The binder covered a surface formed by a cysteine- and glycine-rich loop and the neighbouring strands of a bacterial transposase zinc-ribbon domain-containing protein. All structures and binding outcomes here were predicted by computation, and none came from an assay.

Target sequence: MSLVRENLLSRLNYTPYCGGECCKVMPRTSFNGSQFQCSSCGWVSRFEPEFIETYISRQEQLRKEQE

Starting antibody Fv: VH: EVQLVESGGGLVQPGGSLRLSCAASGFPFSKFAMNWVRQAPGKGLEWVGEILSKAYSSTTHYAESVKGRFTISRDDSKNSLYLQMNSLKTEDTAVYYCARLSSGLRLINGKYINDAPWGQGTTVTVSS VL: DIVMTQTPLSLSVTPGQPASISCKSSQSVVRGGGYTHLNWVLQKPGQSPQRLIYEVSDRDSGVPDRFSGSGSGTDFTLKISRVEAEDVGVYYCMQWLGDTTFGQGTKLEIK

In silico complex, binder last:
Amino acid sequence: MSLVRENLLSRLNYTPYCGGECCKVMPRTSFNGSQFQCSSCGWVSRFEPEFIETYISRQEQLRKEQE
Amino acid sequence: EVQLVESGGGLVQPGGSLRLSCAASGFPFSKFAMNWVRQAPGKGLEWVGEILSKAYSSTTHYAESVKGRFTISRDDSKNSLYLQMNSLKTEDTAVYYCARLSSGLRLINGKYINDAPWGQGTTVTVSS
Amino acid sequence: DIVMTQTPLSLSVTPGQPASISCKSSQSVVRGGGYTHLNWVLQKPGQSPQRLIYEVSDRDSGVPDRFSGSGSGTDFTLKISRVEAEDVGVYYCMQWLGDTTFGQGTKLEIK
Repeated sequence: MSLVRENLLSRLNYTPYCGGECCKVMPRTSFNGSQFQCSSCGWVSRFEPEFIETYISRQEQLRKEQE
Repeated sequence: EVQLVESGGGLVQPGGSLRLSCAASGFPFSKFAMNWVRQAPGKGLEWVGEILSKAYSSTTHYAESVKGRFTISRDDSKNSLYLQMNSLKTEDTAVYYCARLSSGLRLINGKYINDAPWGQGTTVTVSS
Repeated sequence: DIVMTQTPLSLSVTPGQPASISCKSSQSVVRGGGYTHLNWVLQKPGQSPQRLIYEVSDRDSGVPDRFSGSGSGTDFTLKISRVEAEDVGVYYCMQWLGDTTFGQGTKLEIK
């Protein structure tokens, strides 16, 4: 599992950097409910559906642990 | 339909100048980085440079072979890309293409965009 | 600049036979988000270049499934499972992690 994928499952509110060509400064993406999207260039990630389900579950778990 | 149409090519002497244009249509031009790529007769593809979208201050990058001589600009209100070529050399002789070279799925205004169009090219000949 | 090295530079193939093109980069073309910025471009005789494969292995719309891309890090391959006459042209790998660079091209011919 890549470091990016590990961080997505272990760090609250972590998002990947933009993978688009116009994002040379590598801004963070935002989660849009189904994938990660760059607000600057519109790039959209292509993670597997089951990974996204795991991400959602892990973010909820991490949020509860912070409480 | 997405189109990229280059114009402005021609015959020019060494040391001369020429300005190429690329008219874009059918996609949200201002959201995309644009590229110039050239191909000398009988040779492979050579990247010339890029200009990023307005979101990244339209920052430019150039191949070392053209740096200092070529300038890329864009006019988002006209959906147009430009290449100003100065101090031309015989080795600049090529077909010049404008292109969206990036890969990757984009979601813009509720539409997914994932094509990578190239223009038909315009020919520049630098000869005495 | 990231140097892209293709082998072979020329390939002559009997119709129906497979073809394989190697592309090696001088350094990794994986962006910090884990995305691999490697494309394959085909230029058919007398035509403008067209993207064939993006992000290593994803086919563009209309590209037959006999084309497949693979690889990771610095070592990439384009395969054509059964070459057809319309596949003739020059195949380029390219990277766009840094300033874009192309491989030298591989000319595919039918013999």

Numbering ran sequentially along each chain, with H: and L: marking the binder's heavy and light chains and target residues left unprefixed. Each round mutated the template, the best design up to that point.

Round 1 paired H:Ile108Leu in CDR-H3 with L:Tyr54Ser in the framework and ranked worse than the start. H:Ile108 had only grazed Cys41 and Gly42, as L:Tyr54 had Arg46. The variant could not be placed reliably, and such light contacts did not explain the decline.

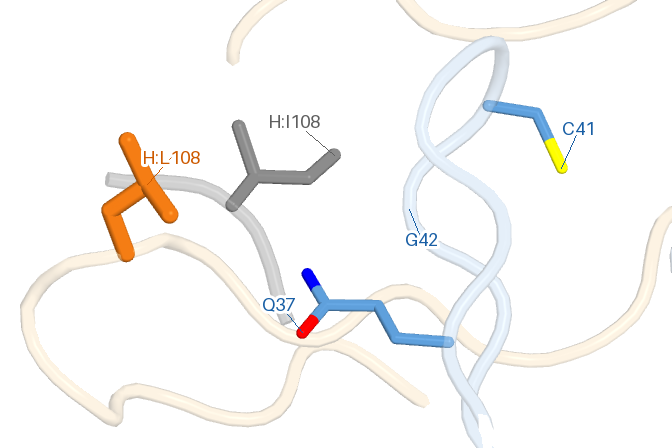
H:Ile108Leu, laid onto the earlier pose near Gln37, Cys41 and Gly42, with the old side chain gray, the new orange and target residues blue. Here and below, any dashes link polar atoms that lie close in one sampled model; the text goes by what most predictions agree on, which may be fewer bonds.

In round 2, H:Arg106Tyr in CDR-H3 and L:Gly33Val in CDR-L1 improved the modelled interface. The arginine had formed a salt bridge with Glu21 and lain against Cys41, Gly42 and Trp43. Tyrosine gave up the charge pair but still covered that patch, while also resting on Gly20 and Glu21 and hydrogen-bonding to the Glu21 backbone. L:Val33 added a hydrophobic contact with Val4, although L:Arg31 lost Met26. A flat ring plausibly suited this glycine-rich surface, but either mutation could have helped. Both entered the template.

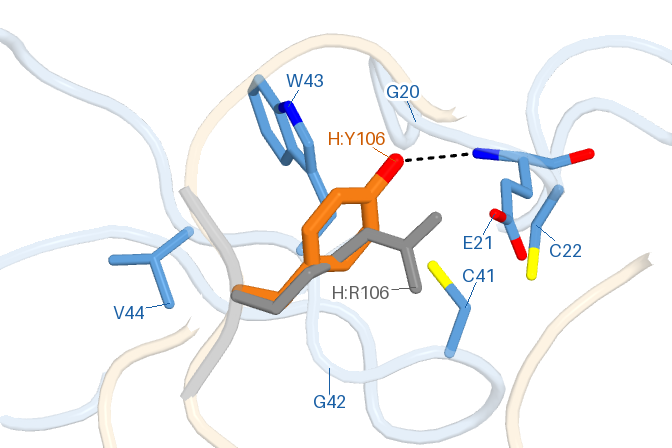
H:Arg106Tyr beside Gly20, Glu21, Cys41, Gly42 and Trp43.

Round 3, L:Tyr35Trp in CDR-L1 with L:Gly98Ser in CDR-L3, scored about level with the template and was not kept. Tryptophan preserved the hydrogen bond to the Tyr17 backbone and the contacts with Gly19 and Trp43, exchanging Cys18 for Pro16 and Phe47. L:98 stayed at the fringe of Lys24. The larger ring appeared to be tolerated.

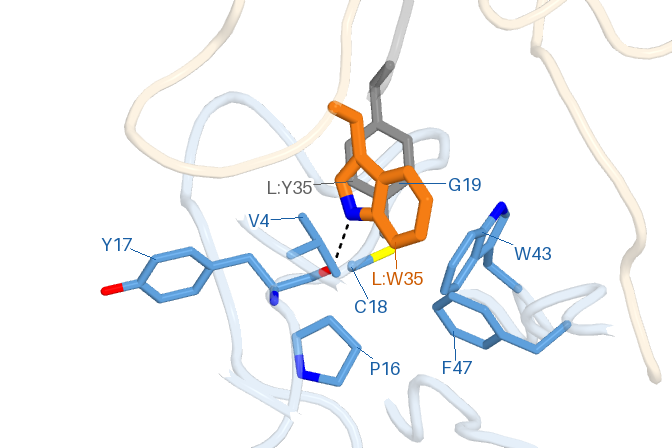
L:Tyr35Trp among Pro16, Tyr17, Gly19, Trp43 and Phe47.

Round 4 combined H:Ala33Tyr in CDR-H1 with H:Tyr106Gly and scored far below the template. No dependable pose emerged. Glycine removed the ring spanning the target's loop and strand, while a bulky side chain at H:33, whose backbone had bonded to Glu21, may have caused crowding.

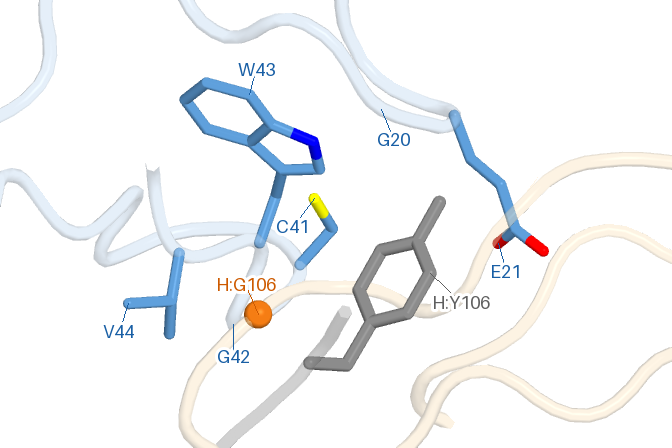
H:Tyr106Gly, laid onto the earlier pose near Glu21, Gly42 and Trp43.

With H:Ser53Asn in CDR-H2 and L:Asp58Glu in CDR-L2, the modelled interaction grew stronger in round 5. The serine had made no steady contact, whereas asparagine just reached Ser40 and Cys41. Glutamate retained the salt bridge to Arg46, perhaps more comfortably given its extra methylene, and L:Arg31 regained Met26. Both mutations were carried forward, their contributions unseparated.

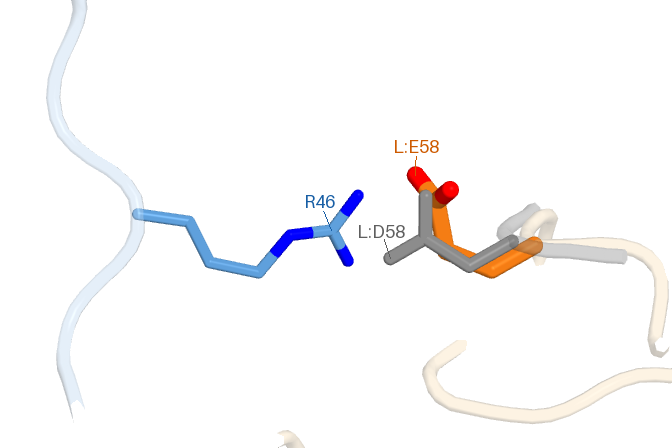
L:Asp58Glu next to Arg46.

Round 6 introduced H:Tyr106Thr and L:Glu58Gln, and the modelled interface deteriorated sharply. Of the tyrosine's broad footprint, threonine kept only Gly42, and neutral glutamine lost the Arg46 salt bridge. Glu21 now lay against H:Ala33 instead of H:Phe32. Lost coverage and lost charge could both have mattered.

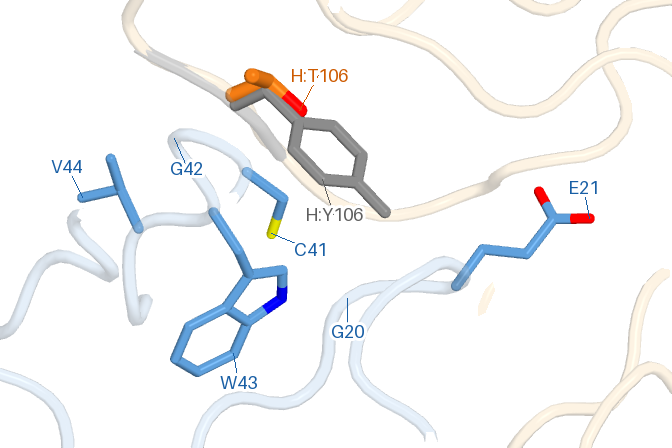
H:Tyr106Thr with Gly20, Glu21, Gly42 and Trp43.

H:Leu107Val in CDR-H3 and L:Leu97Tyr in CDR-L3 ranked far worse in round 7. Valine kept the main-chain hydrogen bonds to Gln37 and Gly42 but leaned on Val44 instead of Gln37. L:97 only skimmed Lys24 in either form, and L:Tyr35 gained Cys18. The shorter side chain's failure to cover Gln37 was a possible cause.

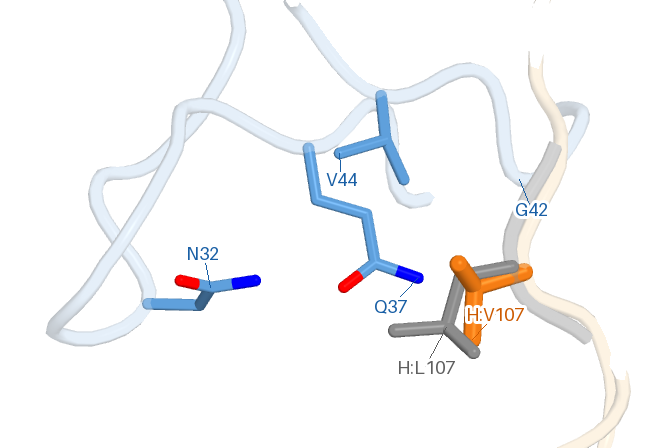
H:Leu107Val near Asn32, Gln37, Gly42 and Val44.

Round 8, H:Asn53Arg with H:Leu107Ile, made the modelled interaction much weaker. Arginine gained a hydrogen bond to the Ser40 backbone. Isoleucine kept the Gly42 bond and met Val44, but lost both packing and hydrogen bonding with Gln37; L:His37 also lost Cys23. Together with round 7, this suggested that branching next to the backbone suited H:107 poorly.

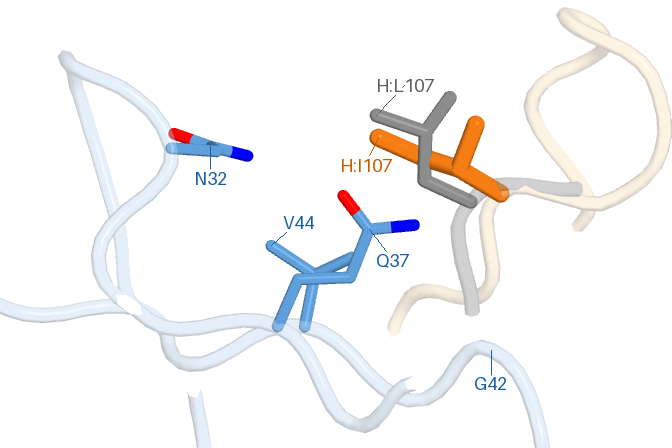
H:Leu107Ile near Gln37, Gly42 and Val44.

Round 9 brought H:Tyr106Trp and L:Val33Thr, which scored far below the template. The complex was too uncertain to assign contacts. Tryptophan may have been too large for the space between Glu21 and Trp43, and threonine put a hydroxyl where valine had met the hydrophobic Val4.

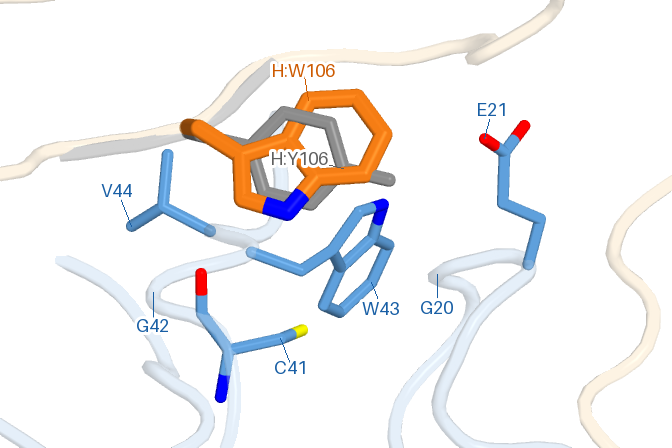
H:Tyr106Trp with Glu21, Cys41, Gly42 and Trp43.

In round 10, H:Asn53Ile and L:Val33Trp left the ranking essentially unchanged, and the template stood. Isoleucine brushed Ser40 and Cys41 as asparagine had. Tryptophan reached Tyr17 as well as Val4, and L:Glu58 added packing against Arg46, while L:Arg31 lost Met26. Both mutated sites seemed to allow some variety.

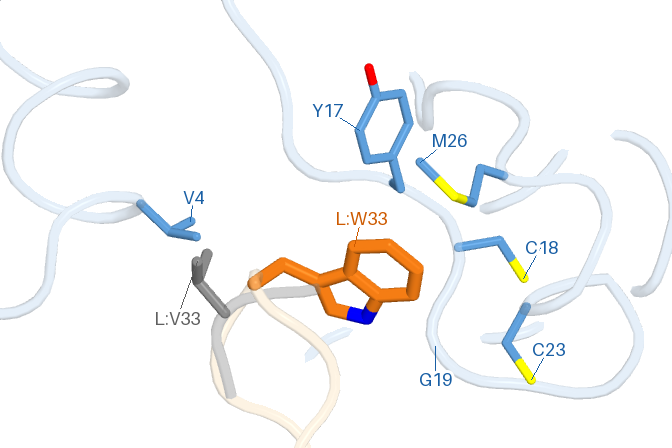
L:Val33Trp beside Val4, Tyr17 and Met26.

H:Phe32Tyr in CDR-H1 and L:Val33Gly made up round 11, which ranked far worse. Phenylalanine had rested against Glu21 and valine against Val4, and both contacts became marginal. New contacts from L:His37 to Gly19 and from L:Glu58 to Arg46 evidently did not compensate.

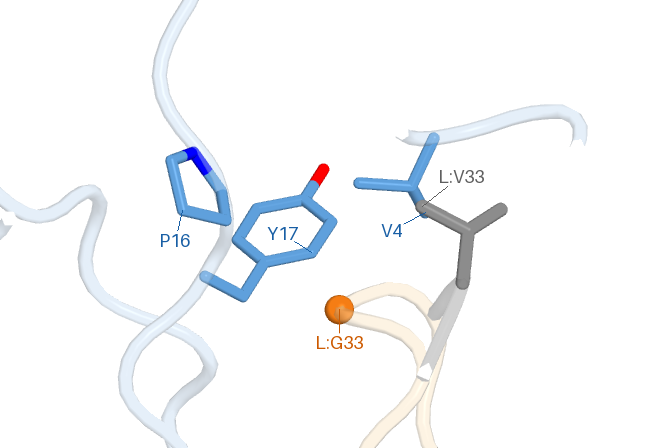
L:Val33Gly near Val4, Pro16 and Tyr17, with the old binder laid onto the new pose.

Round 12 joined H:Phe32Tyr to H:Gly104Ala in CDR-H3, and the modelled interface deteriorated greatly. No trustworthy pose was obtained. The glycine had scarcely reached Trp43, so any cost of alanine may have lain in loop shape. The shared H:Phe32Tyr cast suspicion on the added hydroxyl near Glu21, without isolating it.

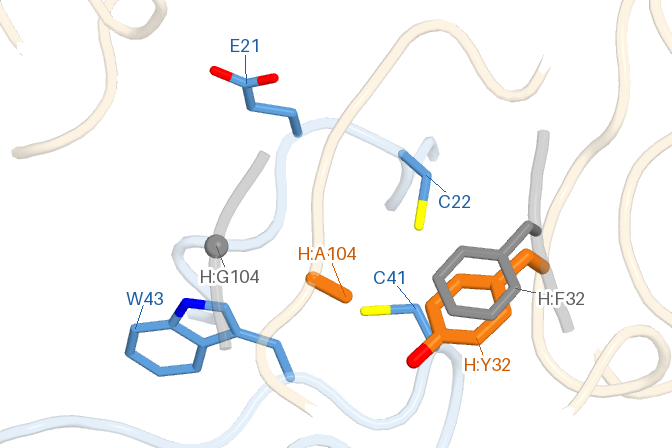
H:Phe32Tyr and H:Gly104Ala with Glu21, Cys22, Cys41 and Trp43.

For round 13, H:Ala55Asn in CDR-H2 accompanied H:Tyr106Thr, and the modelled interaction became far weaker. Asparagine replaced alanine's packing against Ser40 with a hydrogen bond to its backbone. Threonine again held only Gly42, the pose shifted, H:Phe32 lost Glu21 and L:His37 lost Cys23. A large drop with a different partner mutation pointed to the missing ring.

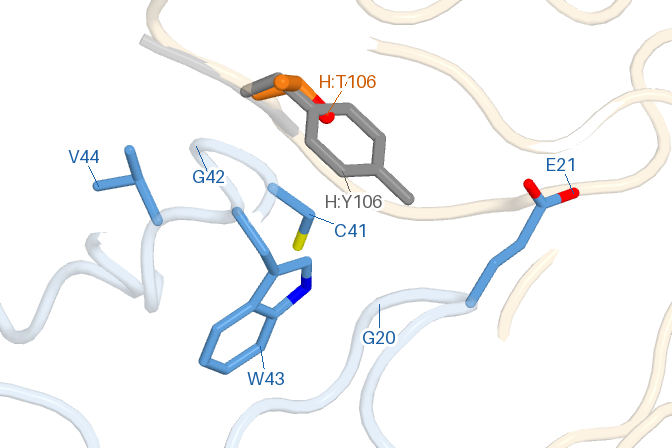
H:Tyr106Thr among Glu21, Cys41, Gly42 and Trp43.

Round 14 combined L:Val33Gly with L:Trp96Gln in CDR-L3 and scored above the template. Glycine loosened the Val4 contact, and glutamine lay against Glu21, whereas tryptophan had covered Gly20 and Cys23. Glu21 changed partners, gaining hydrogen bonds from H:Tyr106 and the H:Ser103 backbone while losing those from H:Ala33 and H:Ser102 and its contact with H:Phe32. H:Tyr56 also gained Cys23. The smaller, polar glutamine may have let the acidic side chain settle differently. Both mutations joined the template, and the tolerance of L:Gly33 here made H:Phe32Tyr the likelier problem in round 11.

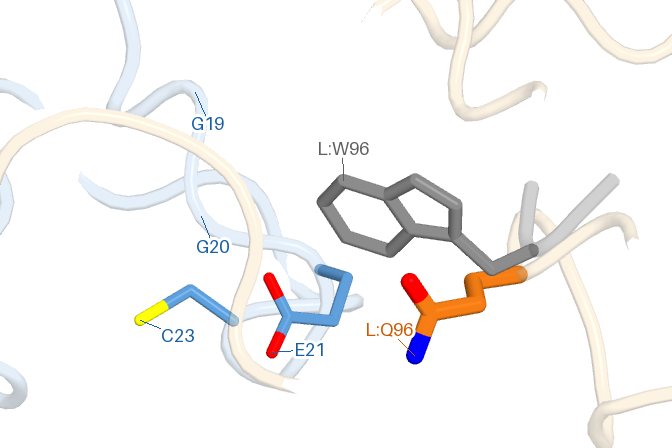
L:Trp96Gln beside Gly19, Gly20, Glu21 and Cys23.

The CDR-H3 pair H:Ser103Thr and H:Leu107Glu ranked worse in round 15. Main-chain hydrogen bonds survived at both positions, but glutamate lost leucine's packing against Gln37 and Val44. A charged group was probably a poor substitute for that nonpolar cover.

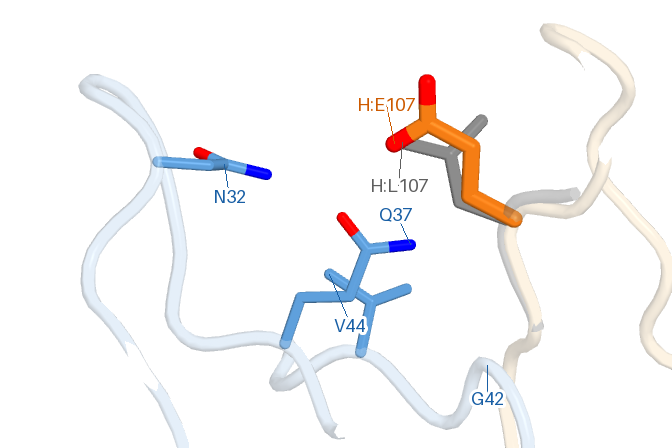
H:Leu107Glu near Gln37, Gly42 and Val44.

Round 16, with H:Tyr56Leu in CDR-H2 and H:Leu107His, scored far below the template. H:Leu56 kept Cys23 but lost Ser40. Histidine retained the main-chain bonds and the Val44 contact, yet no longer lay against Gln37, and H:Leu105 lost its packing with Val44. Missing Gln37 packing was thus common to the valine, isoleucine, glutamate and histidine variants, although each carried another mutation.

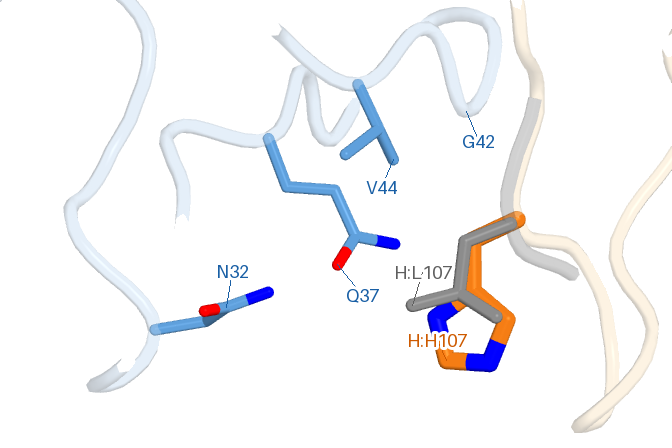
H:Leu107His with Asn32, Gln37, Gly42 and Val44.

In round 17, H:Asn53Gln and the CDR-L1 mutation L:His37Pro weakened the modelled interaction. Glutamine touched Cys22 but gave up the bond to the Ser40 backbone that asparagine made in this template. Proline lost histidine's hydrogen bond to the Gly19 backbone and its contact with Glu21. H:Ala55 also parted from Ser40, and H:Leu107 from Val44. Either lost hydrogen bond might have contributed.

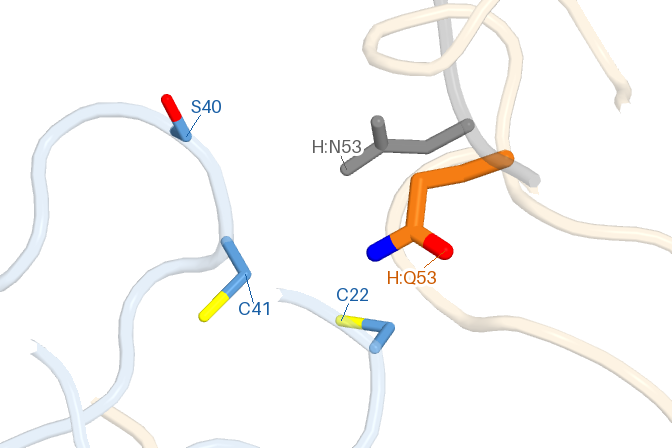
H:Asn53Gln beside Cys22, Ser40 and Cys41.

The round 14 design was the best overall, ranking far better than the start, with a moderately confident predicted interface. It carried H:Ser53Asn, H:Arg106Tyr, L:Asp58Glu and L:Trp96Gln, with L:33 back at glycine.

Final sequence: VH: EVQLVESGGGLVQPGGSLRLSCAASGFPFSKFAMNWVRQAPGKGLEWVGEILNKAYSSTTHYAESVKGRFTISRDDSKNSLYLQMNSLKTEDTAVYYCARLSSGLYLINGKYINDAPWGQGTTVTVSS VL: DIVMTQTPLSLSVTPGQPASISCKSSQSVVRGGGYTHLNWVLQKPGQSPQRLIYEVSERDSGVPDRFSGSGSGTDFTLKISRVEAEDVGVYYCMQQLGDTTFGQGTKLEIK

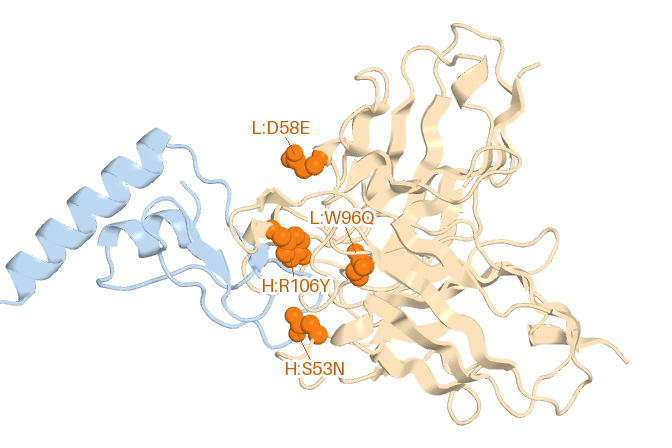
The final complex, with the target pale blue, the binder pale orange and side chains differing from the start as orange spheres.

With the caveat that mutations always came in pairs, the predictions favored a CDR-H3 that bonded backbone to backbone with the target strand, through H:Leu105 at Val44 and H:Leu107 at Gly42. They preferred tyrosine at H:106, covering Cys41 to Trp43 while hydrogen-bonding to Glu21, and leucine at H:107 against Gln37. Around this core, they favored acidic L:55 and L:58 facing Arg46, polar L:Gln96 and L:His37 beside Glu21, an aromatic ring at L:35, and H:Asn53 and H:Tyr56 near Ser40. L:33 accepted very different sizes. The changes they argued against were small residues or tryptophan at H:106, beta-branched, acidic or histidine side chains at H:107 and tyrosine at H:32, along with, less certainly, a neutral L:58 or proline at L:37.